Engineer: The target is a class II glutamine amidotransferase from an Actinomycetota bacterium.

Target sequence: MCRLMAFASLTETTLPSFVGKEFPEFVELSKAHRDGWGLALASREGARVTKTSQSAAESPSFTDTVFSQTSSAGLLHFRWASPGLEVTDKNSHPFHYGDIAMIHNGAVTPYESLVPRIDSELLTLRNGDTDSELYFLFVLTMIHRSNFLDGVRAAIRTIKSEFDYSSINSMFFNNDYLVVVSEHNLNRIPAEGKEDYYELRYRLTDEGIVAASSGWKQDGWKLLENHQLLIYDRKNKSHTLESI

Starting minibinder sequence: SSEADRLLFRAREIYKVIVQSIREGATERQLEVFYRYFLRVFRKMRRLVRRLRRSGSSSSSSTRRRARRALREMRRLLREVRRLRRENRRRNR

Folding the sequences together gives this model.
Amino acid sequence: MCRLMAFASLTETTLPSFVGKEFPEFVELSKAHRDGWGLALASREGARVTKTSQSAAESPSFTDTVFSQTSSAGLLHFRWASPGLEVTDKNSHPFHYGDIAMIHNGAVTPYESLVPRIDSELLTLRNGDTDSELYFLFVLTMIHRSNFLDGVRAAIRTIKSEFDYSSINSMFFNNDYLVVVSEHNLNRIPAEGKEDYYELRYRLTDEGIVAASSGWKQDGWKLLENHQLLIYDRKNKSHTLESI
Amino acid sequence: SSEADRLLFRAREIYKVIVQSIREGATERQLEVFYRYFLRVFRKMRRLVRRLRRSGSSSSSSTRRRARRALREMRRLLREVRRLRRENRRRNR
């Protein structure tokens, strides 16, 4: 069980500064998602990732990280590990490759069902034990065969048509885009989750976009409907919504 | 960039968020979270200044002076944060 946040901004910023007064409300979710946090930030040298198994609300390193680093795009993930899965840094989000980073909430089931669909060369990048890492490597496989946007589109369509999942809600960035995927099964909300557990919302301003999981104060944020893809073009400051 | 510079940068970023949050109508609960973040950074700076004082021969005098200046600036910011929070509480009562 996870909480997701992503941003893309026109200028370099820290994440708390870009989100503003509501940022503590999102961090409060980490009291329920105590098994770690991770941050990915865009940079000229590729995605930079910091992650730990400590709760964000209780971790001094969280504050140090989010207030010390600036970027024009990033992903923040709070985690509550499934029973039987080890809480380790290798099993934590974000996942990254080159300029690409991803965070995910949910599972593609059964575990490892995506393995046959992942290019063998990319599968060697596997470092942990989670289905989310395999989902990322499958998305990379599709990106490698095409381009970033078409690869993401193809990965989502393939999973919808050929696999079982609770959710493939995910957020990506690369040098050019921020992508938010809303795709989930409302019949597979975790027992601890509320009806809005899989909802994703976003806020657009002249300065960029922020997207996040529901479950905290988000006055004036728009709902990203289930079965939708939001594509934010970081260069053109424009966005599209696509049915998937 | 020195450790003192990095700590001062964090403190300034937190200060900016507090000021902007107050202007946007933040609740005391929202402000308390950011204030506790500021205090953590402030305590780290105090520890840095103490460490540098104790290790005098292994650190340059310019490094120690820079850390002390950073601490003084953080004290100024902390006083401002406390003043702004008191004013905000009065407006919200």
């Amino acid at each position: 069980m996870c909480r997701l946040m992503a941003f893309a901004s026109l200028t370099e910023t820290t994440l708390p500064s870009f989100v503003g007064k509501e940022f503590p409300e999102f961090v409060e979710l980490s009291k329920a998602h105590r098994d770690g946090w991770g941050l990915a930030l865009a940079s000229r040298e590729g995605a930079r990732v910091t992650k730990t198994s400590q709760s964000a609300a209780e971790s001094p390193s969280f504050t140090d990280t989010v207030f010390s680093q600036t970027s024009s795009a990033g992903l923040l993930h709070f985690r509550w590990a499934s029973p039987g899965l080890e809480v380790t840094d290798k099993n934590s989000h974000p996942f990254h490759y080159g300029d690409i980073a991803m965070i995910h909430n949910g599972a593609v089931t059964p575990y490892e069902s995506l393995v046959p669909r992942i290019d063998s060369e990319l599968l060697t990048l596997r470092n942990g034990d989670t289905d989310s890492e395999l989902y990322f490597l499958f998305v990379l496989t599709m990106i490698h065969r095409s381009n970033f946007l078409d690869g993401v589109r193809a990965a989502i369509r393939t999973i919808k048509s050929e696999f079982d999942y609770s959710s493939i809600n995910s957020m990506f960035f690369n040098n050019d885009y921020l992508v938010v995927v809303s795709e989930h099964n409302l019949n597979r909300i975790p027992a601890e989750g509320k009806e809005d557990y899989y909802e994703l919302r976003y806020r657009l301003t002249d300065e960029g976009i922020v997207a996040a999981s529901s479950g905290w104060k988000q006055d004036g944020w728009k709902l990203l409907e289930n079965h939708q893809l939001l594509i934010y073009d970081r260069k053109n400051k424009s966005h599209t919504l696509e049915s998937i | 960039s020195s450790e003192a510079d990095r700590l001062l940068f964090r403190a300034r970023e937190i200060y900016k968020v507090i000021v902007q949050s107050i202007r946007e109508g933040a609740t005391e609960r929202q402000l308390e979270v950011f204030y506790r973040y500021f205090l953590r950074v402030f305590r780290k700076m105090r520890r840095l200044v103490r460490r540098l004082r104790r290790s005098g021969s292994s650190s340059s005098s310019s490094t120690r002076r820079r850390a002390r200046r950073a601490l003084r600036e953080m004290r100024r910011l902390l006083r401002e944060v406390r003043r702004l929070r008191r004013e905000n509480r009065r407006r919200n009562r």

Analyst: All structures and binding effects here are predictions from modelled interfaces, not measurements.

Engineer: What does K44E, in the binder's second helix, do?

Analyst: It scores about level with the starting design, which remains the template, our best so far. Lys44 forms a salt bridge with the target's Asp64, whereas glutamate puts negative charge beside it. The binder's Arg29 meanwhile pairs with the target's Glu25, which may compensate.

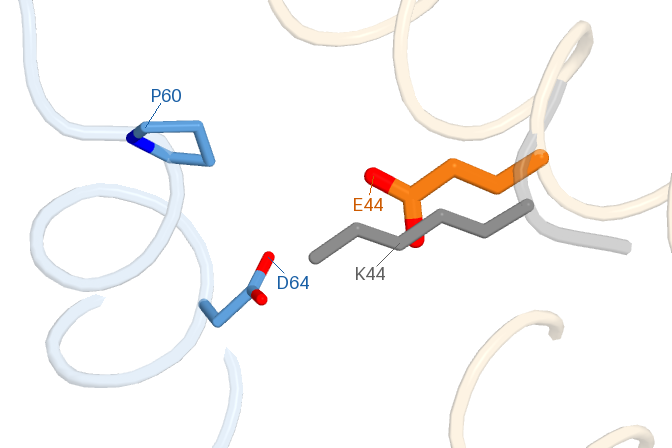
K44E is shown with the target's Pro60 and Asp64, with the old side chain gray, the new one orange and target residues blue. Only one of the repeated predictions is pictured each time, with dashes for its possible hydrogen bonds; the text counts only contacts that most of the models share.

Engineer: And R54S, farther along that helix?

Analyst: The score is essentially unchanged, so the template stays. Neither arginine nor serine keeps in touch with the target here. Hydrogen bonds appear elsewhere, without evident benefit.

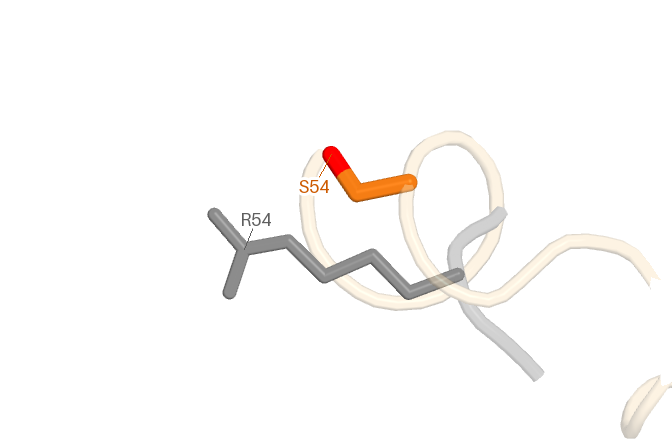
R54S is shown with no target residue near enough to draw.

Engineer: How does E13Q, in the first helix, fare?

Analyst: It scores on a par with the template and is not kept. Glutamine lies against the target's Thr14 as glutamate does, but loses the hydrogen bond to Ser17. A neutral side chain of similar shape seems tolerable.

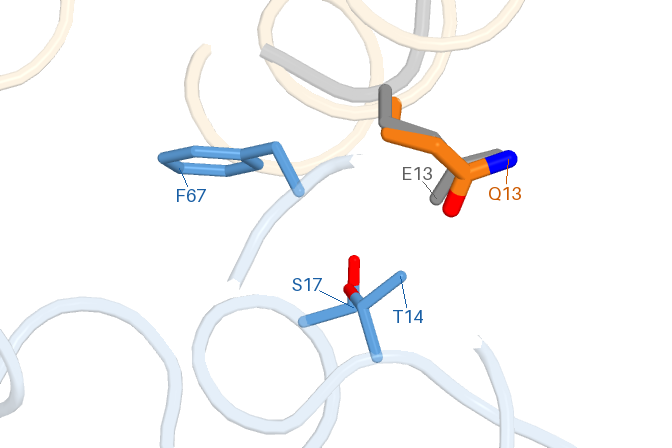
E13Q is shown with the target's Thr14, Ser17 and Phe67.

Engineer: What about R10P, also in the first helix?

Analyst: This mutant scores above the template and takes its place. Arg10 lies across the target's Asp64, Phe67 and Ser68, forming a salt bridge with Asp64. Proline retains the Phe67 contact, and the binder's Arg40 gains a hydrogen bond to the target's Thr63. A compact nonpolar ring may suit that aromatic surface, but proline usually strains a helix, and the contacts don't fully explain the gain.

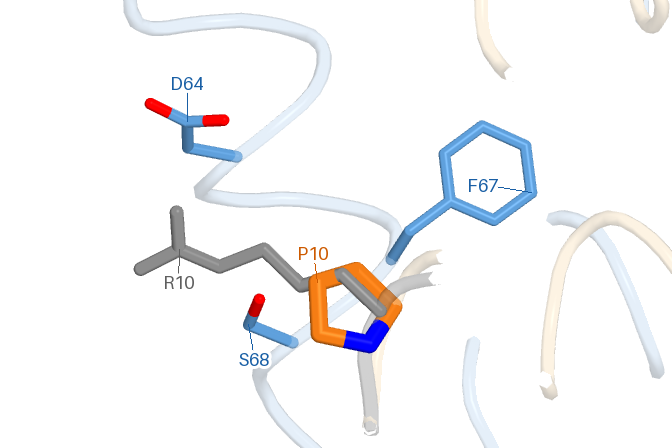
R10P is shown with the target's Asp64, Phe67 and Ser68.

Engineer: What happens with E24D, at the end of that helix?

Analyst: By the model it is more likely to bind, so Asp24 joins the template. Both residues make a backbone hydrogen bond to the target's Lys21, but the shorter aspartate no longer rests against that lysine. The charge is the same, and the contacts leave the improvement unexplained.

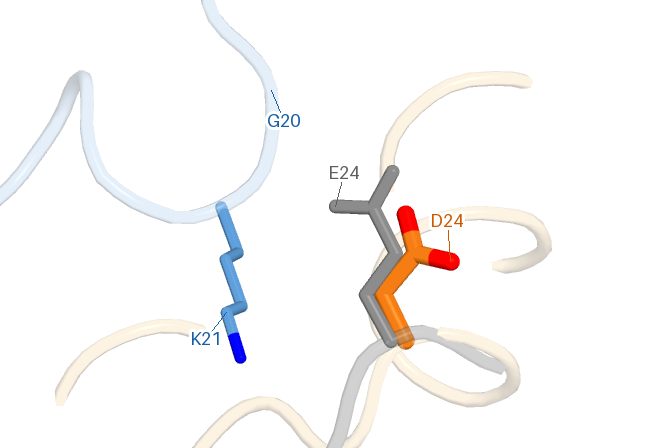
E24D is shown with the target's Gly20 and Lys21.

Engineer: Suppose F9M in the first helix comes together with F34Y and K44E in the second?

Analyst: The combination scores above the template, and all three replacements carry forward. Tyr34 keeps phenylalanine's contacts with the target's Pro24 and Phe67, adds Pro16 and Phe23, and hydrogen-bonds to the backbone of Gly20. Met9 holds on to the target's Ser68 but not Thr70. Glu44 gives up the Asp64 salt bridge and only grazes Pro60, while the binder's Arg6 now pairs with Asp64. Tyrosine's ring and hydroxyl look well matched to a nonpolar patch edged by backbone, but no single replacement can take the credit.

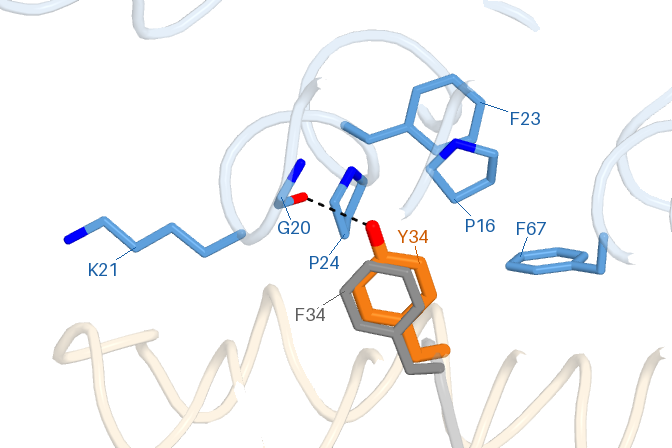
F34Y is shown with the target's Pro16, Gly20, Lys21, Phe23, Pro24 and Phe67.

Engineer: What does V33Y do, right next door?

Analyst: It scores far below the template, so valine stays. Val33 sits against the target's Pro24 and Glu28, while tyrosine reaches across Pro24 to Val27 and Phe67. The binder's Tyr34 loses the target's Phe23, Glu13 loses Phe67, and Arg6 loses Asp64, although Tyr37 and Arg40 pick up Asp64. The bulky ring probably unsettles its neighbors' fit.

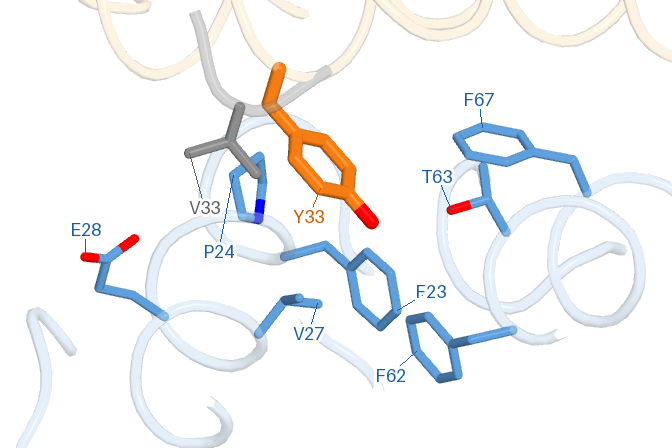
V33Y is shown with target residues including Pro24, Val27, Glu28 and Phe67.

Engineer: And Q30M, earlier in the second helix?

Analyst: The model finds it less likely to bind, and the template keeps Gln30. That glutamine hydrogen-bonds to the target's Glu25 and the backbone of Lys21. Methionine touches both residues but makes neither bond, suggesting that filling the space is not enough.

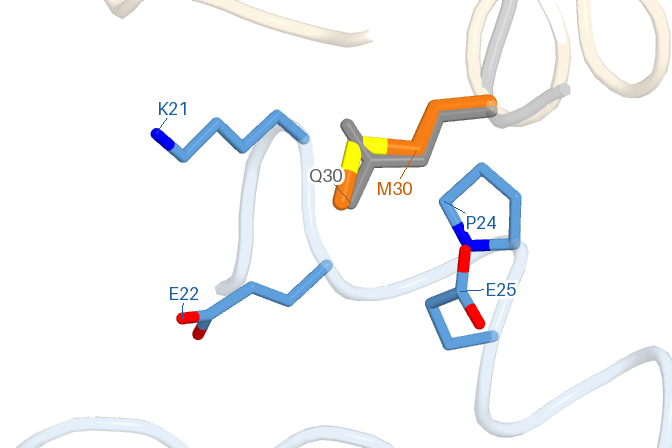
Q30M is shown with the target's Lys21, Glu22, Pro24 and Glu25.

Engineer: What about Q30E?

Analyst: This mutant falls far below the template and is dropped. Glutamate has glutamine's shape but lacks its hydrogen-bond donor, and it brings negative charge near the target's Glu25. Gln30's bonds vanish, as do the binder's Asp24 backbone bond to Lys21 and its Arg6 salt bridge to Asp64. A new salt bridge with the target's Lys217 apparently cannot repay that.

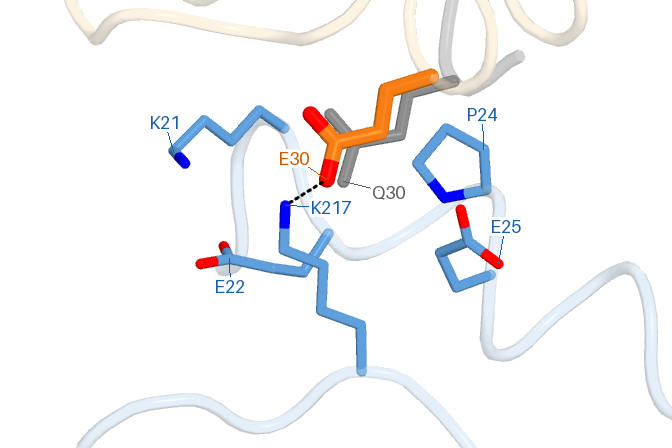
Q30E is shown with target residues including Lys21, Glu25 and Lys217.

Engineer: How does E44L compare?

Analyst: The two score about the same, so Glu44 remains. Glutamate only brushes the target's Pro60, and leucine finds no lasting partner. With lysine and glutamate also tying earlier, this position seems to matter little.

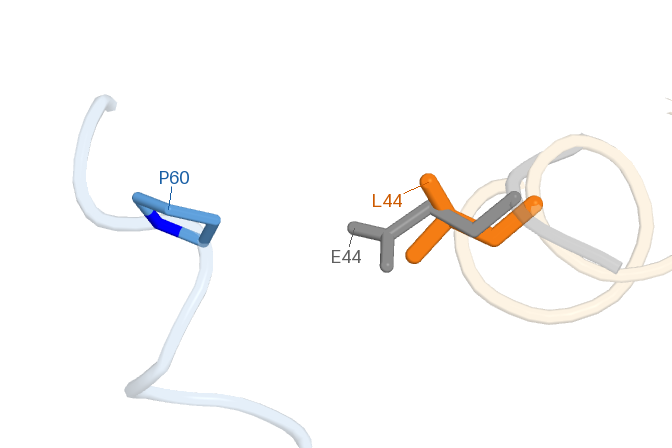
E44L is shown with the target's Pro60.

Engineer: Back in the first helix, what does E13K do?

Analyst: It scores below the template and is set aside. Glu13 now hydrogen-bonds to the target's Thr14 and Ser17 and leans on Phe67. Lysine touches Thr14, Phe67 and Ser68 without those bonds. Since glutamine was tolerated in the starting design, the position may prefer a side chain of glutamate's shape without strictly needing its charge.

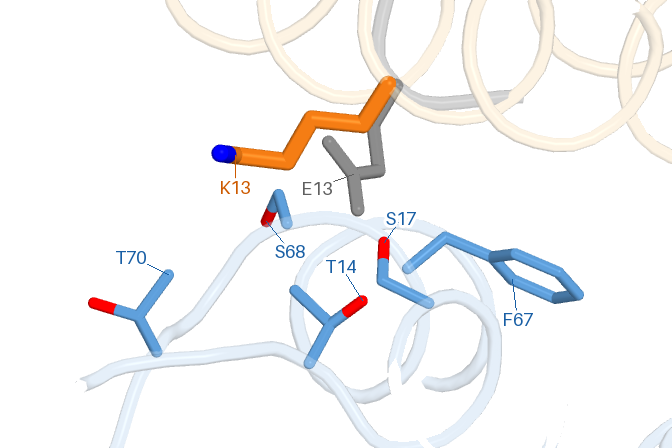
E13K is shown with the target's Thr14, Ser17, Phe67, Ser68 and Thr70.

Engineer: And P10N and E13Y there, with R40L in the second helix?

Analyst: Together they are less likely to bind, by the model, and none is kept. Asn10 replaces proline's light contacts with hydrogen bonds to the target's Asp64 and Ser68. Tyr13 lies against Thr14, Ser68 and Thr70 but loses glutamate's hydrogen bonds. Leu40 trades arginine's bonds to the target's Ala57 and Ser59 backbone for contact with Ser59 and Pro60. The binder's Met9 also leaves Ser68. Lost bonds may contribute, but the replacements cannot be judged separately.

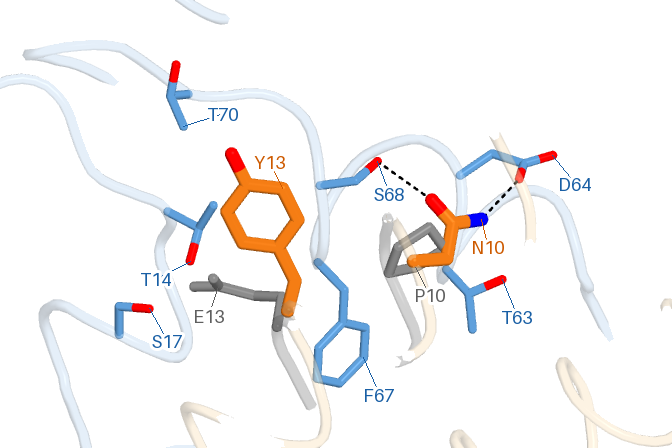
E13Y and P10N are shown with target residues including Thr14, Ser17, Asp64 and Ser68.

Engineer: What happens with Q30K?

Analyst: It scores far below the template, so Gln30 stays. Lysine lies along the target's Lys21, Pro24 and Glu25, yet reproduces neither glutamine's hydrogen bonds nor any salt bridge in their place. Nonpolar, acidic and basic replacements all lose those bonds and score lower, which points to a preference for the neutral amide.

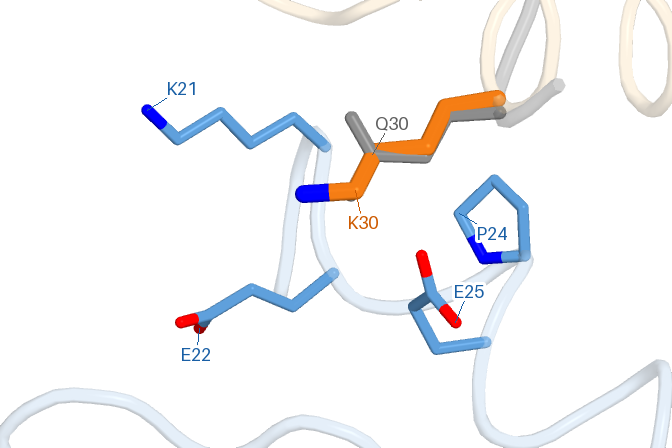
Q30K is shown with the target's Lys21, Glu22, Pro24 and Glu25.

Engineer: And R40I on its own?

Analyst: By the model it is more likely to bind, and it becomes the template. Arginine's hydrogen bonds to the backbone of the target's Ala57 and Ser59 give way to isoleucine nestling against Glu58 and Pro60. A compact hydrophobic side chain may cover the proline ring at less cost than pinning down a flexible, charged arginine. Leucine also reaches Pro60, but its accompanying replacements obscure its effect.

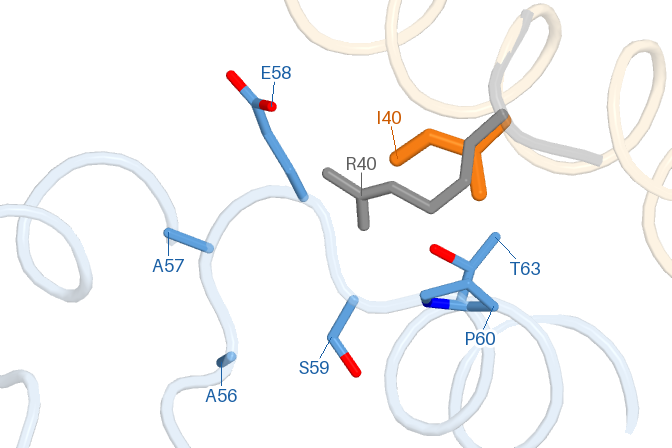
R40I is shown with target residues including Ala57, Glu58, Ser59 and Pro60.

Engineer: What about E13K combined with Y34R and Y37W?

Analyst: That mutant scores far below the template and is discarded. The model cannot place it reliably on the target, so its contacts are unknown. In the template, Glu13 bonds to the target's Thr14 and Ser17, Tyr34 covers Pro16, Phe23, Pro24 and Phe67, and Tyr37 meets Val27, Phe62, Thr63 and Phe67. Adding charge and bulk to this largely nonpolar patch could disrupt it, though E13K alone already lowers the score and the blame cannot be divided.

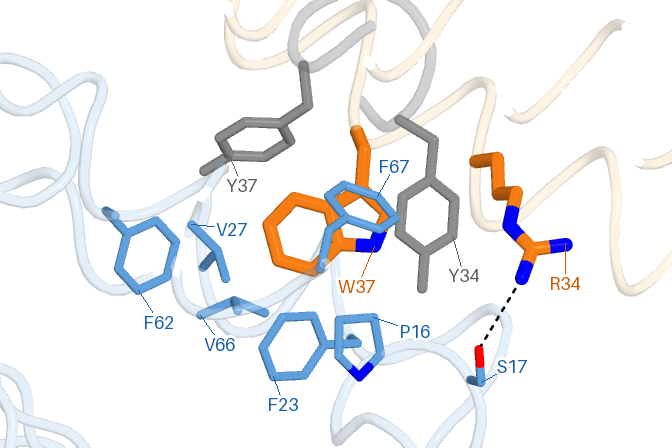
Y37W and Y34R are shown with target residues including Pro16, Phe23, Val27, Phe62 and Phe67.

Engineer: How does Y34S fare by itself?

Analyst: The model rates it far less likely to bind, so Tyr34 remains. Serine just skims the target's Pro24, losing the other ring contacts and the Gly20 hydrogen bond. The binder's Val17 also loses Ser17, and Gln30 loses Pro24 and its bond to the Lys21 backbone. A hydroxyl without the ring's reach seems to leave the patch uncovered and the neighbors unsupported.

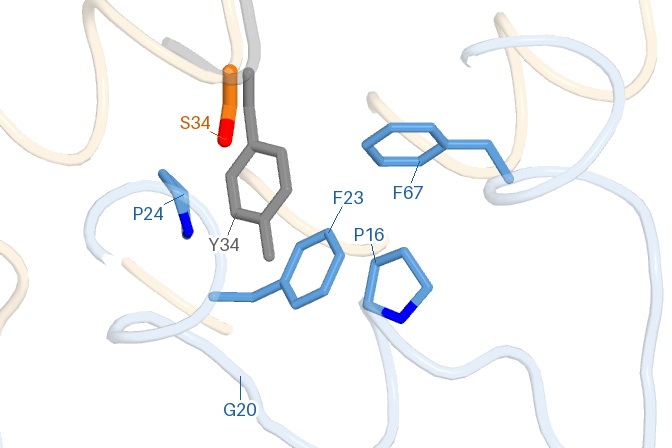
Y34S is shown with the target's Pro16, Gly20, Phe23, Pro24 and Phe67.

Engineer: And S59A, in a loop of the binder?

Analyst: The score hardly moves, and the template stands. Neither residue makes sustained contact with the target, so removing the hydroxyl presumably costs the interface nothing.

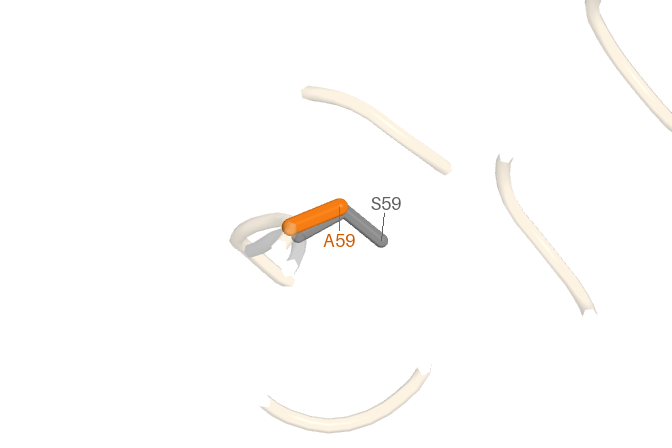
S59A is shown with no target residue within drawing range.

Engineer: Which design comes out best overall?

Analyst: The one carrying F9M, R10P, E24D, F34Y, R40I and K44E. It scores far above the start, and the model is confident in its interface.

Final sequence: SSEADRLLMPAREIYKVIVQSIRDGATERQLEVYYRYFLIVFREMRRLVRRLRRSGSSSSSSTRRRARRALREMRRLLREVRRLRRENRRRNR

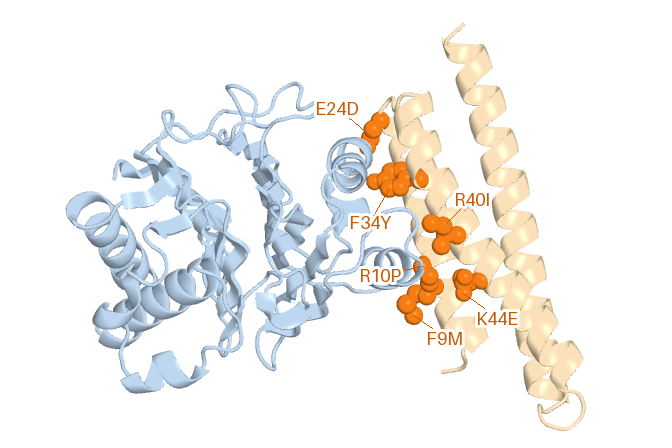
The final complex is shown with the target pale blue, the binder pale orange and side chains that differ from the start as orange spheres.

Engineer: So what does this target want from a binder?

Analyst: The predictions favor covering the nonpolar patch around the target's Pro16, Phe23, Pro24 and Phe67, with hydrogen bonds at its edges. On the binder, that means a large aromatic at 34, where tyrosine also reaches the target's Gly20 backbone, and a small side chain like valine at 33. Tyr37, Ile14 and Val17 extend the cover, though none is tested alone. Position 30 favors glutamine, bonding to the target's Lys21 and Glu25, and 13 favors glutamate, or perhaps glutamine, beside the target's Thr14 and Ser17. Isoleucine suits 40, against the target's Pro60. Pro10 and Asp24 help for less clear reasons, while binder positions 44, 54 and 59 tolerate the changes tried.

The predictions argue against bulk at 33, shrinking 34, lysine at 13, and trading the amide at 30 for a charged or nonpolar group. They also suggest that a salt bridge or extra contact is no gain if it costs the surrounding fit.